# Substitutions in a nanobody against ZapA

The target is the cell division protein ZapA from Runella.

Target sequence: MESKKRRPPINITIGNKSFELRTSSEFEEELIRKAAKLVTEQIEYRMTNKKGEVNLEEILSMVCLDATVARLKGDYDLRILKEDVFKNLDTIQNNFQSTT

Starting nanobody, numbered sequentially rather than by an antibody scheme: QVQLVESGGGLVQAGGSLRLSCAASGFTDGIRVMAWFRRAPGKEREFVAAIYWRNGETYYADSVKGRFTISRDHAKNTVSLQMNSLRPEDTAVYYCAASYFVLILVNDPDEYQFWGQGTRVTVSA

Modelled complex:
Amino acid sequence: MESKKRRPPINITIGNKSFELRTSSEFEEELIRKAAKLVTEQIEYRMTNKKGEVNLEEILSMVCLDATVARLKGDYDLRILKEDVFKNLDTIQNNFQSTT
Amino acid sequence: QVQLVESGGGLVQAGGSLRLSCAASGFTDGIRVMAWFRRAPGKEREFVAAIYWRNGETYYADSVKGRFTISRDHAKNTVSLQMNSLRPEDTAVYYCAASYFVLILVNDPDEYQFWGQGTRVTVSA
Repeated sequence: MESKKRRPPINITIGNKSFELRTSSEFEEELIRKAAKLVTEQIEYRMTNKKGEVNLEEILSMVCLDATVARLKGDYDLRILKEDVFKNLDTIQNNFQSTT
Repeated sequence: QVQLVESGGGLVQAGGSLRLSCAASGFTDGIRVMAWFRRAPGKEREFVAAIYWRNGETYYADSVKGRFTISRDHAKNTVSLQMNSLRPEDTAVYYCAASYFVLILVNDPDEYQFWGQGTRVTVSA
């Protein structure tokens, strides 16, 4: 029996451009759709509120920069959260050992 | 796509306290910063306070620092402004604002894509 079909591709619009993408899961598809929506909204907002000489390349550069900073802040916040959880689990373990 | 609804405004005597709330609904996954601005009669909107949604980092205008506290409630998807030691010059319409951008000048109203209708705060002498 031939292997099952892969997931059908999805069509994503970013700004006024359309892309066909393949995804590995419904969760990945949801993230891609949300990200495309957010990127489009940033592009449109910056285009509407730009001053004269700002071109599309500069707008896209700022969109990419903002998104990358948001990702790096998220990575940092996640690392701090993991450290705090580890400390709390260590405290719980020590308390349990103390009651024995 | 994001709706912001303020509440908690009212009349209070100088030296008193008031707590404002702003509930965010709709597509809130992308919100990075929330802020309070205010407009006194005959004046431009001015920055009051901002909070970064994820890590809780806060910023205040000098005129309110030490008296006002901005906070976020993850469970209710709300931002609040606790206003203590109120003065007559704090009288204004207070607006909740939200931004999808993380790399912003928090005190610039042009950085914010979503705005509430405002809630009136009156501080009597």

All structures and binding outcomes here are computer predictions, not measurements.

## V102F

Replacing V102 in the binder's CDR3 with phenylalanine is predicted to improve binding. Both residues make a backbone hydrogen bond to target D66 and rest against a helical patch formed by target V69, A70 and K73. The ring gives up valine's packing against D66, but probably covers the patch's nonpolar surface more fully. Binder D110 also gains a salt bridge to target K51. This variant becomes the template.

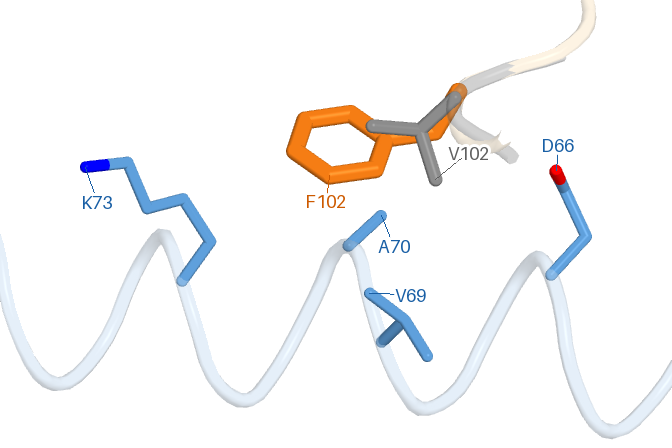
V102F beside target D66, V69, A70 and K73, with the old side chain gray, the new one orange and target residues blue. The close-ups each come from a single predicted structure, whose polar contacts are dashed; the text counts only contacts that most of the models share.

## F102L

With leucine in place of F102, the nanobody is predicted to bind far worse. Leucine keeps the backbone hydrogen bond and the same packing partners, while binder F101 loses contact with target R46. These contacts hardly explain so large a drop, though a flat ring may fit the patch more closely than a branched chain. The template keeps F102.

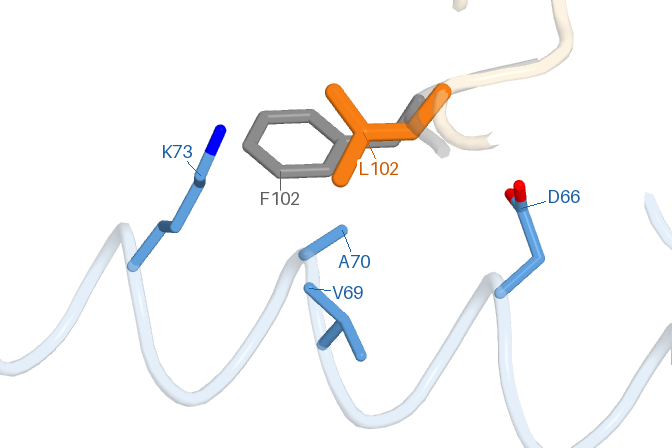
F102L with target D66, V69, A70 and K73.

## F101I

The neighboring CDR3 substitution F101I is predicted to improve binding. Phenylalanine lies against target Q42, Y45 and R46, whereas isoleucine reaches only Q42 and Y45. The R46 contact therefore seems dispensable, and a compact hydrophobic side chain may sit more comfortably against this helix. I101 joins the template.

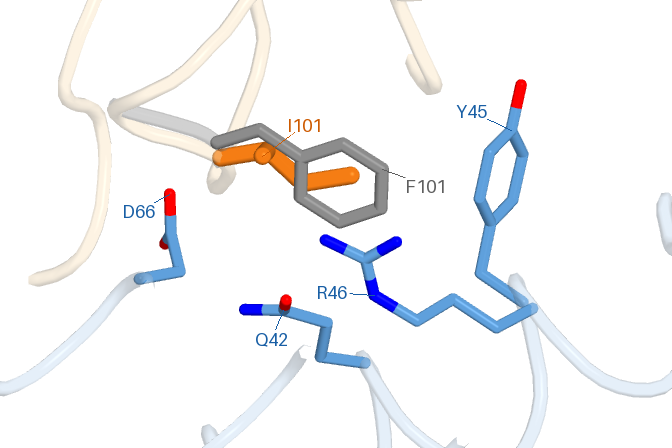
F101I with target Q42, Y45, R46 and D66.

## Q113W

Q113W, also in CDR3, is predicted to impair binding severely. Glutamine rests against target Y45, and tryptophan keeps that contact while extending to target Q42. An extra contact need not be favorable: the bulky ring may crowd the surface that binder I101 already occupies. Q113 stays.

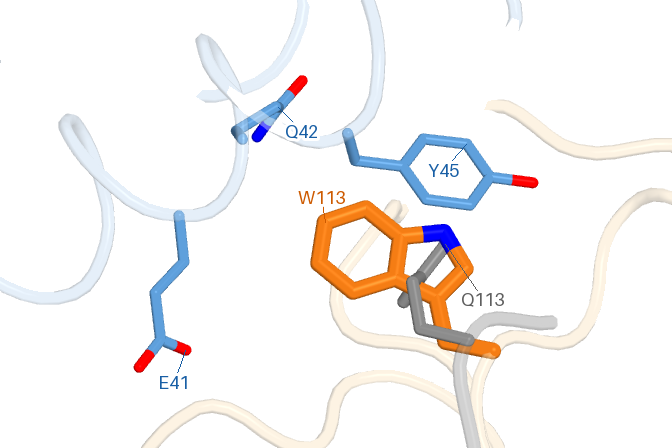
Q113W with target E41, Q42 and Y45.

## R54E and F102S

A variant combining R54E in CDR2 with F102S in CDR3 is predicted to bind far worse. In the template, R54 touches target G74 and F102 covers target V69, A70 and K73. The variant cannot be placed reliably on the target, so its contacts are unknown. Trading the ring for a small polar group is a plausible cause, but the charge reversal may also contribute. Neither is kept.

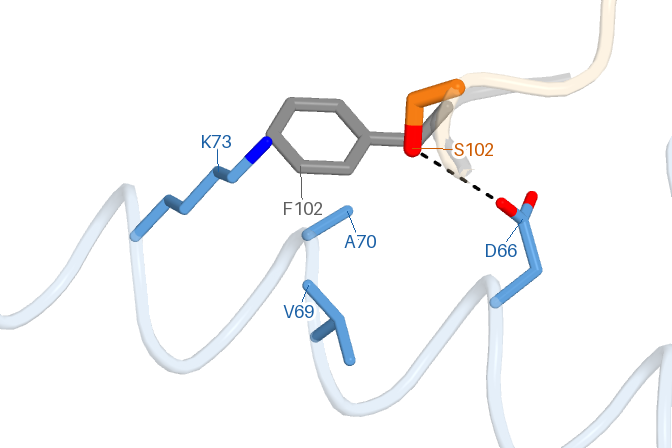
F102S with target D66, V69, A70 and K73.

## D29Q and Y100K

Together, D29Q in CDR1 and Y100K in CDR3 leave predicted binding about the same. Glutamine loses the salt bridge from D29 to target K34 and only grazes K34 and L38. Lysine preserves the contact between Y100 and target L38, and replaces packing against target E41 with a salt bridge. Binder F27 also reaches E41. One salt bridge may offset the other, or both substitutions may matter little. The template is unchanged.

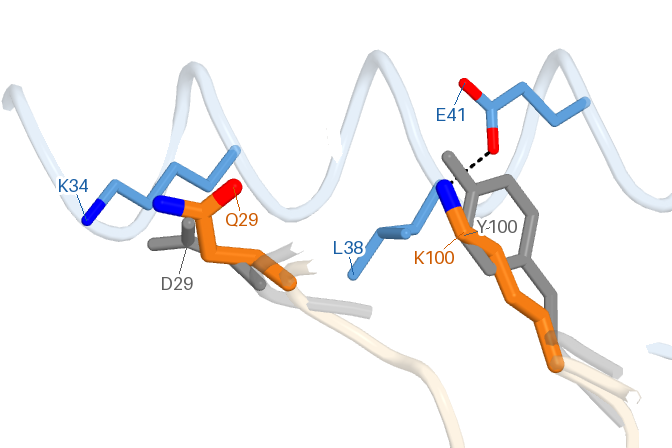
Y100K and D29Q with target K34, L38 and E41.

## F102V and Y112W

Pairing F102V with Y112W in CDR3 is predicted to impair binding greatly. The template's Y112 only brushes target Y45, and the variant has no trustworthy modelled complex to compare. The return to valine undoes an earlier gain and probably accounts for some of the loss, while the share due to tryptophan is unknown. The template retains F102 and Y112.

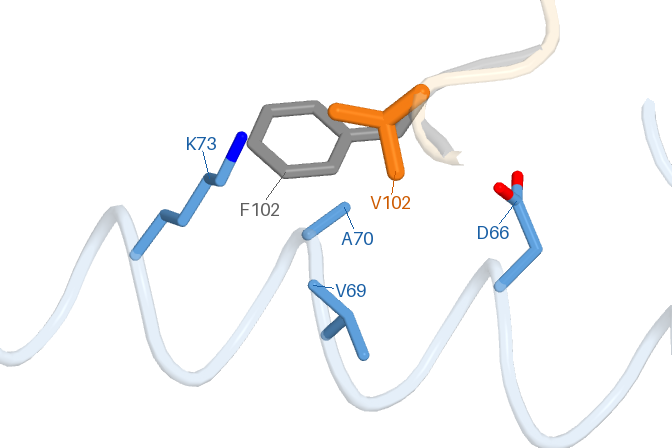
F102V with target D66, V69, A70 and K73.

## F27A

When F27 in CDR1 becomes alanine, the nanobody is predicted to bind worse. The ring lies across target K34, K37 and L38, a reasonable site for it because lysine has a long hydrocarbon stem below its charge. Alanine retains only a faint contact with K37, so lost packing is the likely cause. Binder N55 also loses its hydrogen bond to target D77. F27 stays.

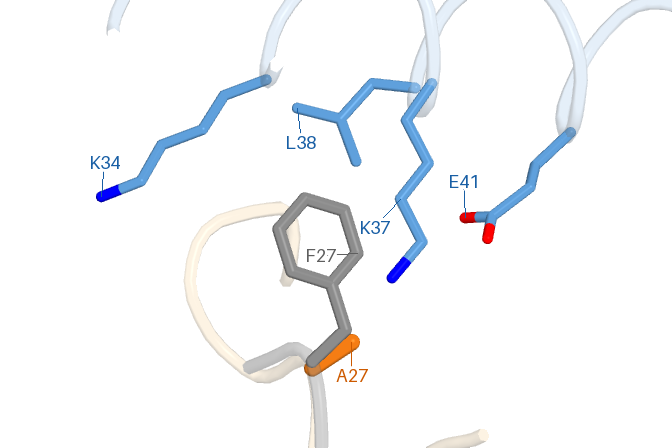
F27A with target K34, K37, L38 and E41.

## F27Y

F27Y is predicted to impair binding. Tyrosine keeps the contacts with target K34, K37 and L38 and adds a hydrogen bond to the K34 backbone, so the contacts do not explain the loss. Removing water from the hydroxyl may cost more than the new bond returns. The template again keeps phenylalanine.

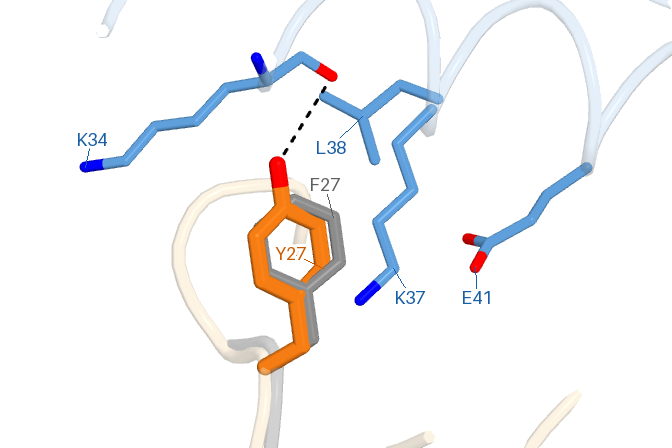
F27Y with target K34, K37, L38 and E41.

## N55R and D110R

With N55R in CDR2 and D110R in CDR3, the variant is predicted to bind much worse. R55 exchanges asparagine's hydrogen bond to target D77 for a salt bridge, but also presses against positively charged target K73. R110 keeps its backbone hydrogen bond to target Y45 while bringing positive charge near target K51. Repulsion at either lysine could be responsible. Both substitutions are dropped.

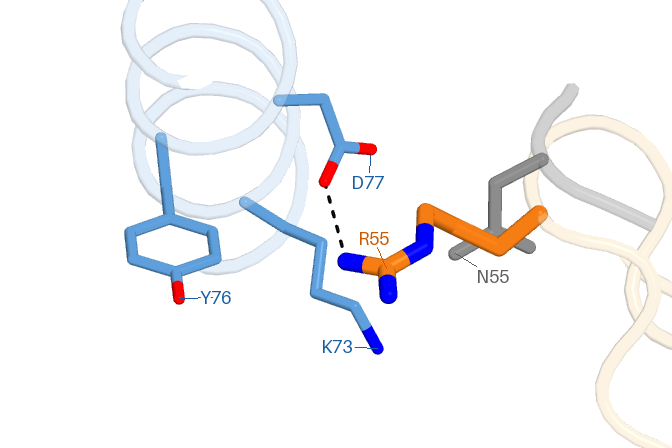
N55R with target K73, Y76 and D77.

## I101F and F102G

The adjacent CDR3 substitutions I101F and F102G are predicted to impair binding sharply. F101 regains contact with target R46, but G102 leaves target V69, A70 and K73 uncovered, holding only the backbone bond to D66. Elsewhere, binder R32 gains a salt bridge and a hydrogen bond with D66, binder Y100 hydrogen-bonds to target E41, and binder N55 loses its bond to target D77. The new polar contacts apparently cannot compensate for changing both residues, and the template stands.

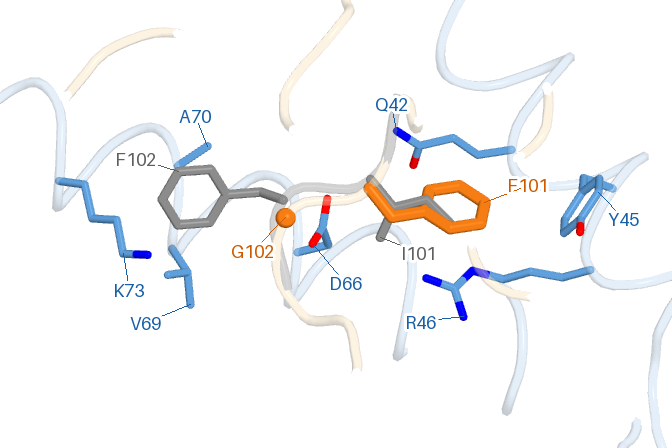
I101F and F102G with target Q42, Y45, R46, D66, V69, A70 and K73.

## F102G

A variant carrying F102G alone is predicted to bind far worse. Again the backbone bond to target D66 survives while the ring's packing vanishes. Binder R32 gains a salt bridge to D66, and binder N55 loses its bond to target D77. Glycine is thus enough to cause a large loss, probably through missing packing and perhaps a more flexible loop. F102 remains.

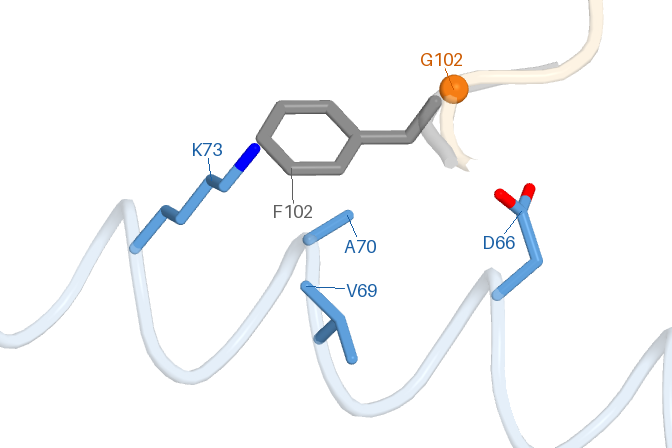
F102G with target D66, V69, A70 and K73.

## R32Q and N55G

Combining R32Q in CDR1 with N55G in CDR2 is predicted to improve binding. Position 32 only skims target A70 before and after. Glycine gives up the hydrogen bond from N55 to target D77 and makes only marginal contact with K73 and D77, while binder E57 comes near the like-charged D77. None of this explains the gain. Reduced positive charge or a more relaxed CDR2 backbone could help, but neither substitution can be credited alone. Both enter the template.

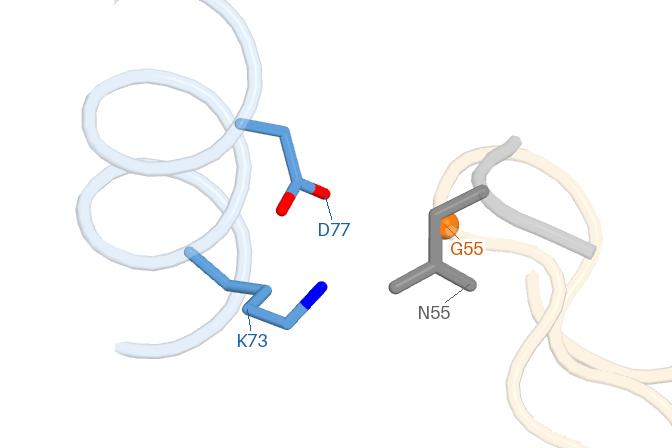
N55G with target K73 and D77.

## D110V

Predicted binding is essentially unchanged by D110V in CDR3. Valine loses the salt bridge to target K51 but keeps the backbone hydrogen bond to target Y45. The bridge seems to be worth little, perhaps because K51 sits in a loop, where it may be mobile and well hydrated. The template keeps D110.

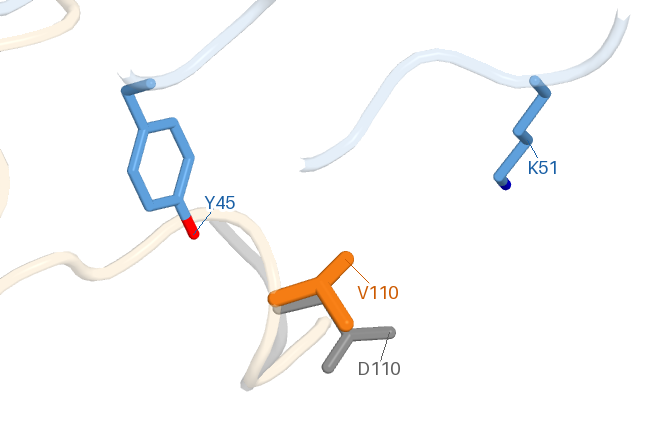
D110V with target Y45 and K51.

## F102A

Alanine in place of F102 is predicted to impair binding heavily. The backbone bond to target D66 persists, but a methyl group does not span target V69, A70 and K73. Binder G55 gains a backbone hydrogen bond to target D77 and binder E57 no longer sits near that charge, yet neither rescues the variant. Since alanine is less flexible than glycine, missing packing is the likelier shared cause. F102 is retained.

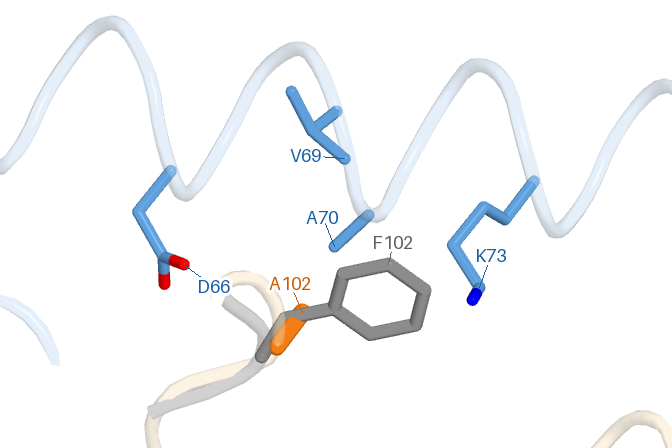
F102A with target D66, V69, A70 and K73.

## Y100S and F102V

The CDR3 variant with Y100S and F102V is predicted to bind far worse. Serine loses tyrosine's contact with target L38 and scarcely reaches target Q42 and D66. Valine still touches target V69, A70 and K73, and adds packing against D66. Binder I101 also meets D66, and binder R54 meets target D77. These additions apparently do not replace the rings, although the cost of each substitution cannot be separated. Neither is carried forward.

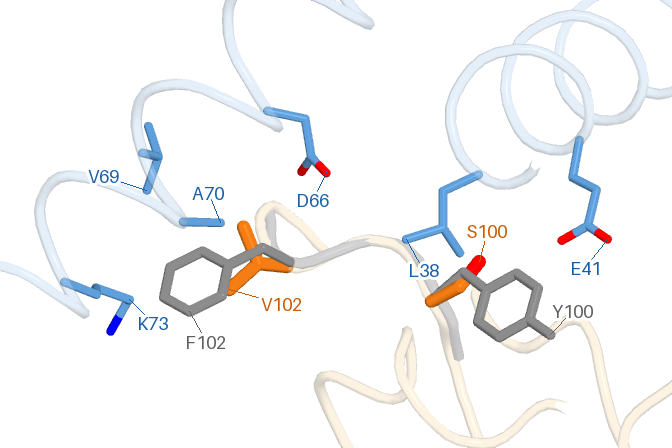
F102V and Y100S with target L38, E41, D66, V69, A70 and K73.

## The resulting design

The best design carries R32Q, N55G, F101I and V102F. It is predicted to bind far better than the starting nanobody, and its interface is modelled with moderate confidence.

Final sequence: QVQLVESGGGLVQAGGSLRLSCAASGFTDGIQVMAWFRRAPGKEREFVAAIYWRGGETYYADSVKGRFTISRDHAKNTVSLQMNSLRPEDTAVYYCAASYIFLILVNDPDEYQFWGQGTRVTVSA

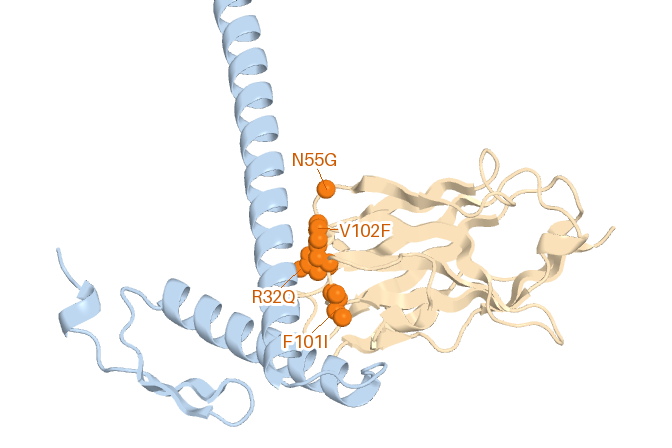
The whole final complex, with the target pale blue, the binder pale orange and side chains that differ from the start as orange spheres.

## What ZapA wants from a binder

The predictions most strongly favor phenylalanine at binder position 102, covering target V69, A70 and K73. Valine, leucine, alanine and glycine all fare worse there. The backbones of binder F102 and L103 hydrogen-bond to target D66, and L103, which is never varied, lies against target L65, D66 and V69.

Around this center, the predictions prefer isoleucine to phenylalanine at binder position 101, against target Q42 and Y45. At position 27 they prefer phenylalanine to alanine or tyrosine, against target K34, K37 and L38. Binder Q32 and G55 are favored as a pair, while position 110 tolerates losing its charge.

They argue against shrinking either phenylalanine, placing tryptophan at 113, or putting arginines at both 55 and 110, near target lysines. Overall, they favor well-fitted hydrophobic side chains on ZapA's helices over additional polar contacts.